User: What is the target?

Reply: It is an HPt domain-containing protein from Erythrobacteraceae, and the sequence may cover just one domain.

User: Here is the target: MKGRPPVDDPIEEETDPELRALFEQRRQASLDAVDAALASHSIDAEQKQEIAELLHQVTGVAAYFGEADLGERCRVDERRLLQSADQQETRQLLEMLRPRLAGCETPPS

And the starting design, an 82-residue minibinder: MSEEEERADREIRRLSRMLRALQNLADAKNPVFAELFYGRLRAYIREFWREFELDDEERRILRRIEREAEEIFERFRNEEER

Predicted complex (target, then binder):
């Protein structure tokens, strides 16, 4: 039973495009906040809290869009970010997280 | 399966996926998406009810999905208010 058509796009499970756009918007906001924090000379607790809240919003919805691995990563990294007290640890965590957030933006074609 | 039965089955699967997503969003305490998914799930159930001639089993399934969604969302709202 092979349901893998060679059409223009992969088979997408009737995902609501408006909900998907909102998910992508929240994912992009997370990426933007991570980039802003990495551009700072010092990442303070307020920035960490803001990023954690954004990751929290991605975590619960990512599985619906076939991004369950991203969702689990965001959940884990949210906790680690809030527990990190060291600037180098925080930067390394955000640098590792950044490409996972960006990867969902693969070209739609 | 007839074409209409396959369409109804696909819609039920979509609704079931949305119900699971609602549970995940409630567990993650994500109020923005939880409210949005709850509203969309109810709207899709209403549309499905109108656009398909449902047999008794399909009606039972939709009522169950609707009831479960309400239970999840009410529990979520109660936790948020604490």
């Amino acid at each position: 039973m092979k349901g893998r058509p060679p059409v223009d796009d992969p088979i997408e499970e009737e995902t609501d495009p408006e909900l998907r756009a909102l998910f992508e918007q929240r994912r992009q906001a997370s990426l933007d906040a991570v980039d802003a924090a990495l551009a700072s000379h010092s990442i303070d607790a307020e920035q960490k809290q803001e990023i954690a809240e954004l990751l929290h919003q991605v975590t619960g919805v990512a599985a619906y869009f076939g991004e369950a691995d991203l969702g689990e990563r965001c959940r884990v990294d949210e906790r680690r970010l809030l527990q990190s007290a060291d600037q180098q640890e925080t930067r390394q965590l955000l640098e590792m997280l950044r490409p996972r957030l960006a990867g969902c933006e693969t070209p739609p074609s | 399966m007839s074409e209409e039965e396959e369409r109804a089955d696909r819609e039920i699967r979509r609704l079931s996926r949305m119900l699971r997503a609602l549970q995940n969003l409630a567990d993650a305490k994500n109020p923005v998406f939880a409210e949005l998914f709850y509203g969309r799930l109810r709207a899709y159930i209403r549309e499905f009810w109108r656009e398909f001639e449902l047999d008794d089993e399909e009606r039972r399934i939709l009522r169950r999905i609707e009831r479960e969604a309400e239970e999840i969302f009410e529990r979520f709202r109660n936790e948020e208010e604490r």

Where does it sit?

Reply: Its first two helices and their connecting loop cover a largely hydrophobic patch formed by the target's L19, L22, F23, G60, V61 and Y64. The target's acidic D16 and E18 lie at one edge, and its H56 and Q57 at another. All structures and outcomes here come from computation, not experiment.

User: The first trial swaps the binder's M1S, D9R and V32F. Only V32, in helix 2, reaches the target, grazing R26. Is it correct that this outperforms the start?

Reply: Correct, it is predicted to bind better and becomes the working design. F32 packs against the target's L22, while S1 and R9 make no steady contact. The ring probably helps by covering more hydrophobic surface, though no swap is tested alone.

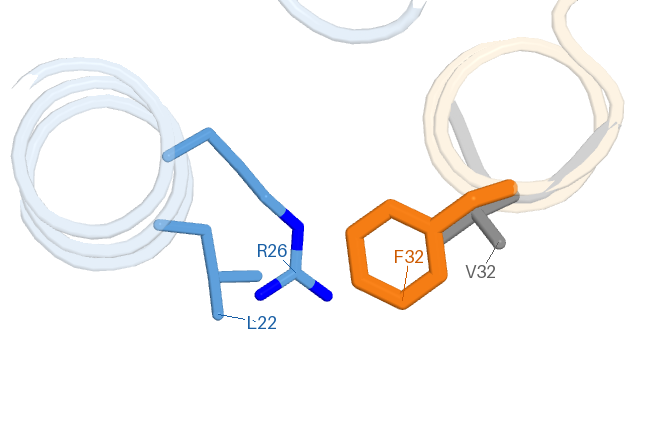
V32F beside the target's L22 and R26, with the old side chain gray, the new one orange and target residues blue. Only one of the repeated predictions is pictured each time, with dashes for its possible hydrogen bonds; only those that persist from model to model count as bonds in the text.

User: Next come R14S, R20W and Y44F. R14 rests on the target's T15, R20 has no steady partner, and Y44 hydrogen-bonds to its D16. What would you anticipate?

Reply: A large predicted decline, with no reliable pose. Phenylalanine lacks the hydroxyl that can bond to D16, which may matter, but there are no trustworthy contacts to separate the causes.

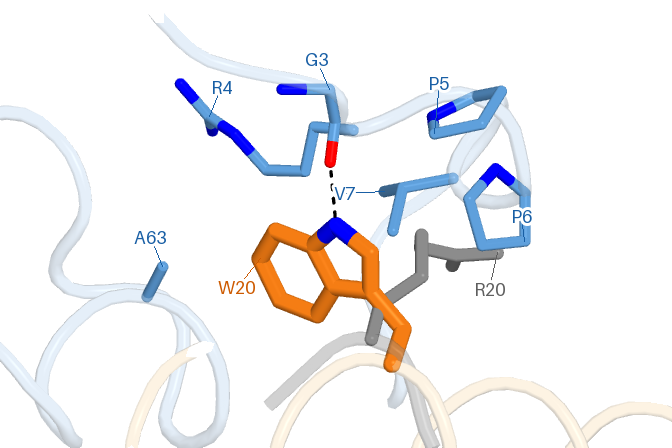
R20W with the target's G3, R4, P5, P6, V7 and A63.

User: Take A21R with F37L. A21, in helix 1, lies against the target's Y64, and F37, in helix 2, against its L19, V61 and Y64. Where does this land?

Reply: Far below the working design, and the prediction settles on no convincing pose. Arginine may crowd Y64, and leucine may underfill the space the ring occupies.

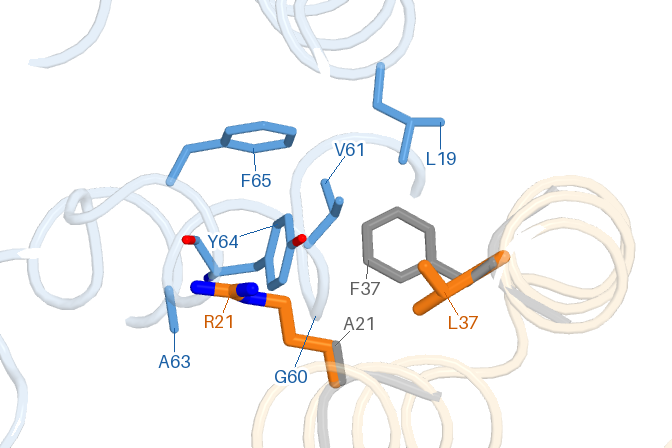
A21R and F37L laid onto the earlier pose, near the target's L19, V61 and Y64.

User: Rate A21I, L36V and F37W. That changes the same two positions, plus L36, which packs against the target's L19.

Reply: Most likely very harmful, as the modelled complex again lacks a dependable pose. Tryptophan or isoleucine could be too bulky near Y64, but that is only an inference.

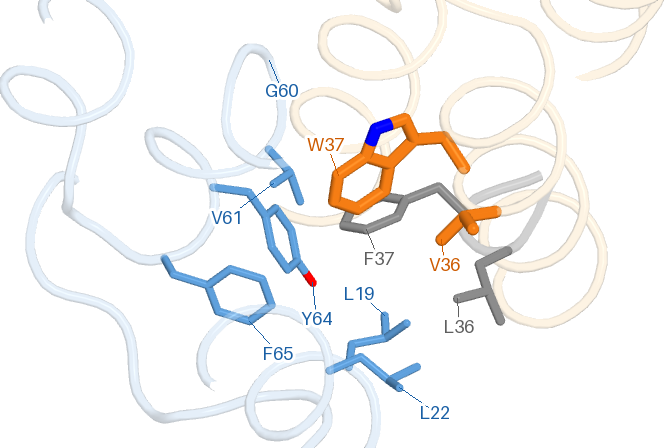
F37W and L36V laid onto the earlier pose, near the target's L19, L22, V61 and Y64.

User: What do A21V, L36A and E81A do? A21 and L36 still meet the target's Y64 and L19, and E81, in helix 3, has no steady contact.

Reply: They greatly strengthen predicted binding, and all enter the working design. V21 packs against Y64, A36 only brushes the target's L19 and L22, and the binder's R40 gains packing on D16. Valine may fit more snugly than alanine, or trimming position 36 may let the helix settle. The credit stays shared.

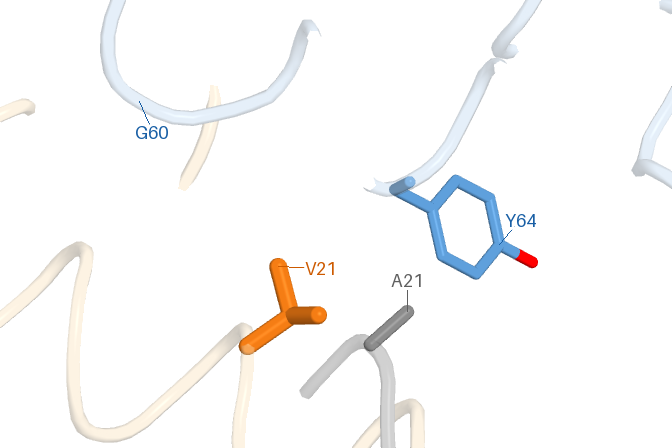
A21V beside the target's G60 and Y64.

User: Is E6D with F32L and F33L worth pursuing? E6 has no steady partner. F32 lies on the target's L22 and R26, and F33 on those plus F23, Q57 and V61.

Reply: No, it is predicted to bind far worse, and its placement is uncertain. Leucines keep the hydrophobic character but probably cannot cover this broad surface as the rings do.

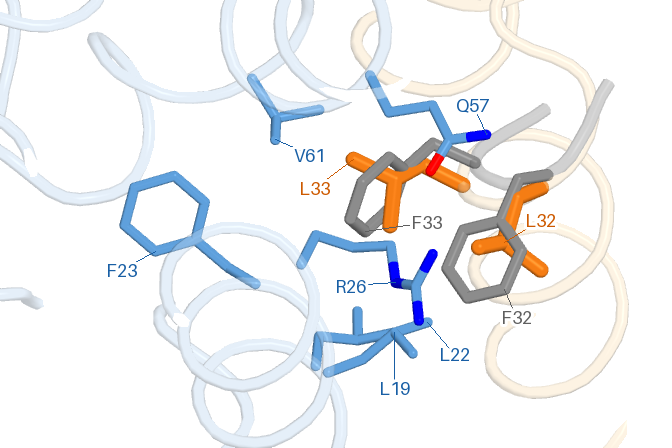
F33L and F32L among the target's L19, L22, F23, R26, Q57 and V61.

User: Now A28E, K29M and R40P. A28 and K29, where helix 1 meets the loop, make backbone hydrogen bonds to the target's H56. R40 packs on its D16 and L19 and forms salt bridges with D16 and E18. Does this outperform the working design?

Reply: No, it is expected to underperform badly. E28 keeps its backbone bond, M29 only skims H56, and P40 retains just the L19 contact. Proline removes the salt bridges and tends to disrupt helices, making it the leading suspect.

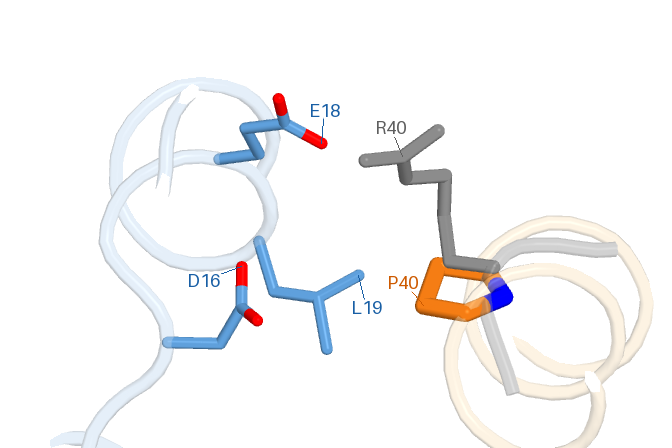
R40P beside the target's D16, E18 and L19.

User: What would you anticipate from R10H, N30S and A36M? R10 grazes the target's D8 and E12, N30 in the loop hydrogen-bonds to its Q57 backbone, and A36 brushes its L19 and L22.

Reply: A steep decline in predicted binding. The pose shifts: H10 grazes the target's E14, S30 merely brushes H56, and M36 packs on L22. Serine may be too short for asparagine's backbone bond, and methionine may nudge the helix away.

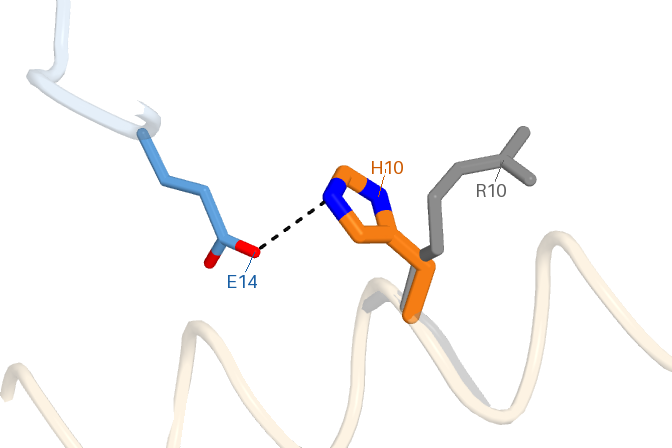
R10H near the target's E14, with the old binder laid onto the new pose.

User: Where do F33Y and R40K land? F33 sits among the target's L22, F23, R26, Q57 and V61, and R40 pairs with its D16 and E18.

Reply: Far below the working design in the predictions. K40 keeps the salt bridges. Y33 hydrogen-bonds to the backbone of L22 and F23 but stops packing on F23. Burying a hydroxyl may cost more than those bonds return, or lysine may grip less well than arginine. The contacts alone don't explain so large a drop.

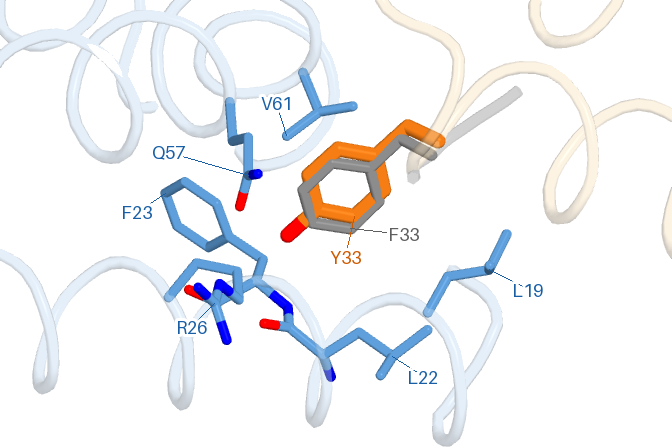
F33Y among the target's L19, L22, F23, R26, Q57 and V61.

User: Rate S16R with A28E. S16 has no steady contact, and A28 bonds to the target's H56 through its backbone.

Reply: Beneficial, most likely, according to the predictions, and both join the working design. E28 keeps that bond and adds a salt bridge to the target's R75, the probable source of the gain, since R16 finds no steady partner. The earlier loss with A28E therefore more likely came from the swaps accompanying it.

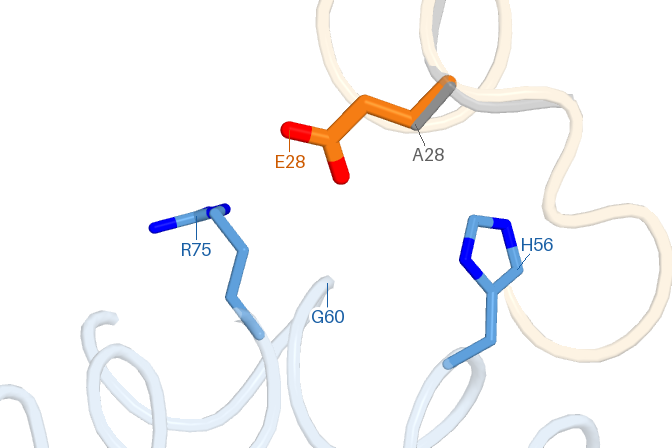
A28E beside the target's H56, G60 and R75.

User: What do E6R, L25V and D55A do? The binder's E6 and D55 have no steady contacts, while L25, in helix 1, lies over the target's G60 and V61.

Reply: They weaken predicted binding. V25 reaches only G60, and R6 and A55 engage nothing. The binder's K29 and N30 lose their hydrogen bonds to the target's H56, and F32 leaves Q57, although N30 gains packing on Q57 and F37 on F65. Glycine leaves a hollow that leucine seems long enough to span, unlike valine.

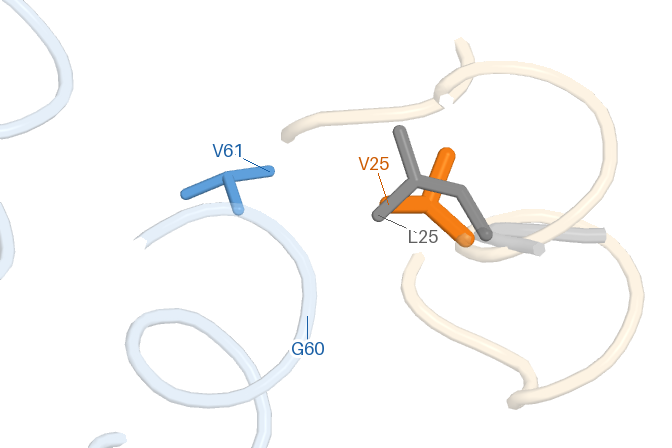
L25V over the target's G60 and V61.

User: Is E28L with F37L worth pursuing? E28 bonds to the target's H56 and R75, and F37 packs on its L19, V61 and Y64.

Reply: No, its modelled binding is much worse. L28 keeps the backbone bond but cannot form a salt bridge, and L37 makes only a faint contact with L19. Losing both the charge pair and the ring's packing plausibly explains it.

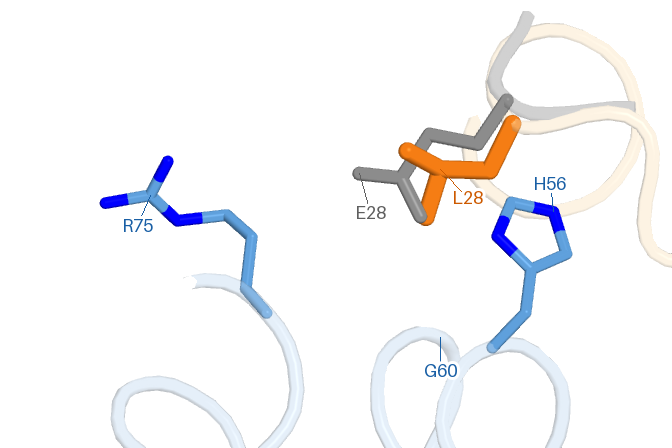
E28L beside the target's H56, G60 and R75.

User: Consider E6Q, R10L and Y44Q. E6 has no steady partner, R10 grazes the target's P6 and E13, and Y44 packs on and hydrogen-bonds to its D16. Is it correct that this outperforms the working design?

Reply: Incorrect, predicted performance is on par, and the working design stays. Q6 and L10 make no steady contact, while Q44 preserves the bond to D16. That suggests the hydrogen bond matters more here than the ring.

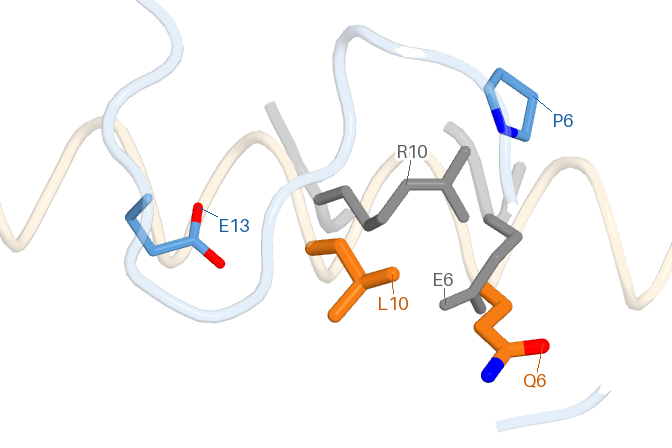
R10L and E6Q near the target's P6 and E13.

User: What would you anticipate from K29R, F37G and Y44K? K29's backbone bonds to the target's H56, F37 covers its L19, V61 and Y64, and Y44 holds its D16.

Reply: A sharp predicted decline. R29 keeps the backbone bond, but G37 hardly reaches L19, and K44 only brushes D16 despite its opposite charge. Glycine empties a central hydrophobic position and can loosen the helix, probably the main cost.

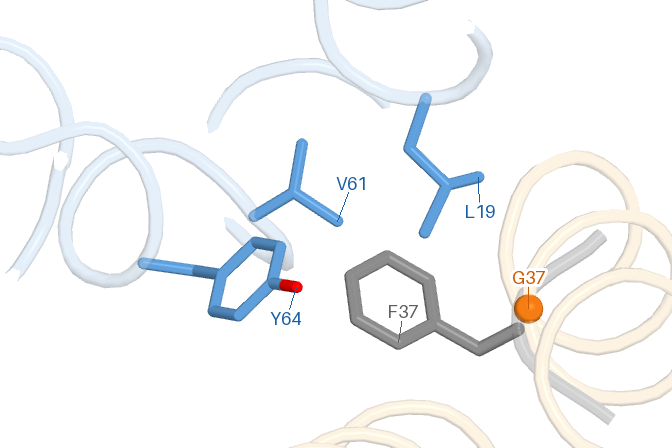
F37G beside the target's L19, V61 and Y64.

User: Where do K29L and Y44L land? The old residues hydrogen-bond to the target's H56 and D16, respectively.

Reply: Below the working design, by prediction. The pose shifts and each leucine merely grazes its former partner, though the binder's R14 gains a salt bridge with D16. Leucine's side chain cannot hydrogen-bond to D16. The bond lost at 29 involves the backbone, so that loss may follow from the shift.

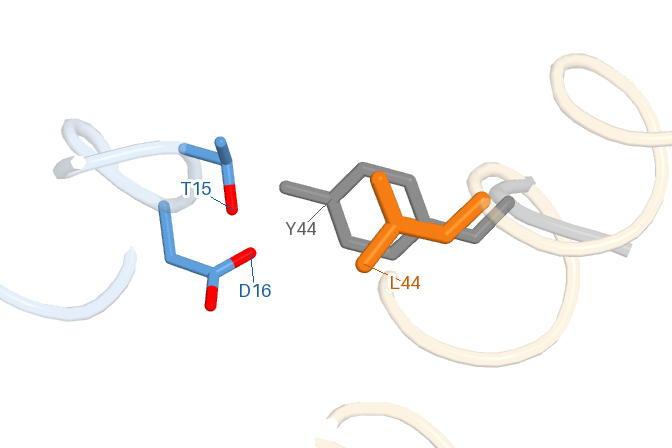
Y44L near the target's T15 and D16.

User: Rate R10E, R17F and E28R. R10 lightly touches the target's P6 and E13, R17 its E13 and Y64, and E28 pairs with its R75 and bonds to H56.

Reply: Very harmful, most likely, judging by the model. E10 has no steady contact, and F17 packs on the target's A63 and Y64. R28 keeps the backbone bond and packs on H56, but puts a positive charge beside R75. That repulsion probably outweighs the added packing.

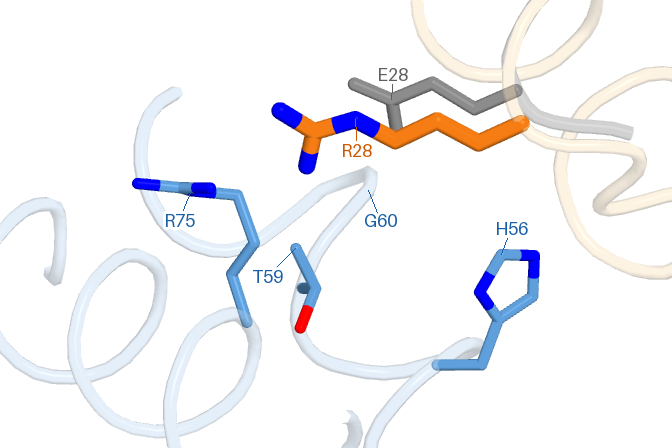
E28R beside the target's H56, T59, G60 and R75.

User: What do L25A, E28D and K29R do? L25 covers the target's G60 and V61, E28 bonds to its H56 and R75, and K29 to H56.

Reply: They greatly weaken predicted binding. The pose shifts, A25 and R29 lose steady contact, and N30 loses its bond to the H56 backbone. D28 stays on H56 but misses R75. The binder's V21 and F37 pick up the target's V61 and F65, respectively, apparently without compensating. Alanine and aspartate both seem too short.

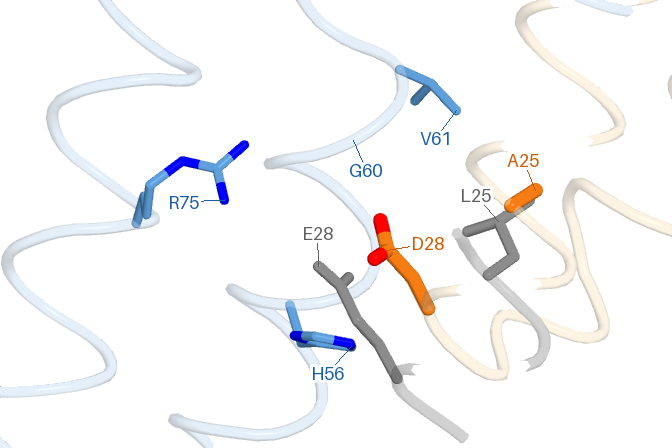
E28D and L25A near the target's H56, G60, V61 and R75.

User: Which design is best overall?

Reply: The one carrying M1S, D9R, S16R, A21V, A28E, V32F, L36A and E81A. It is predicted to bind far better than the start, with a confidently modelled interface.

Its sequence is: SSEEEERARREIRRLRRMLRVLQNLADEKNPFFAEAFYGRLRAYIREFWREFELDDEERRILRRIEREAEEIFERFRNEEAR

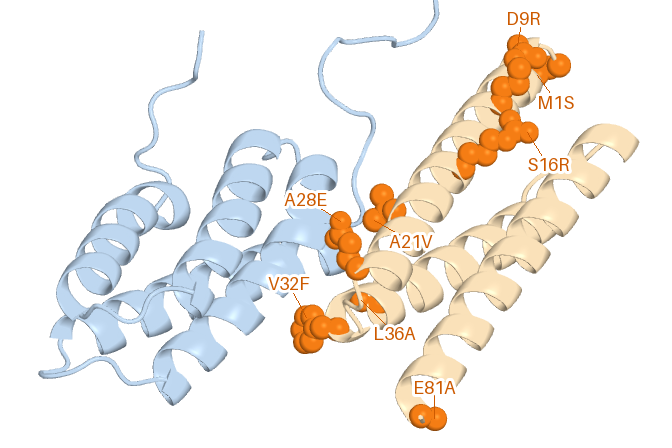
The final complex, with the target pale blue, the binder pale orange and side chains that differ from the start as orange spheres.

User: What does this target want from a binder?

Reply: The predictions favor a closely fitted hydrophobic center with polar anchors around it, though the swaps come in groups, so each position's role is inferred. In the center, they favor phenylalanines at binder positions 32, 33 and 37, covering the target's L19, L22, F23, V61 and Y64. Leucine at 25 spans the target's G60 and V61, M18 and V21 meet its Y64, and position 36 does well with alanine.

At one edge, they favor glutamate at 28 for the target's R75, with K29 and N30 hydrogen-bonding to its H56 and Q57. At the other, they favor arginine at 40 for the target's D16 and E18, and tyrosine or glutamine at 44 to bond to D16.

They argue against replacing the central phenylalanines, even with other aromatics, shortening 25, 28 or 30, placing a positive charge beside the target's R75, putting proline or glycine in the binding face of helix 2, and giving up the hydrogen bond at 44.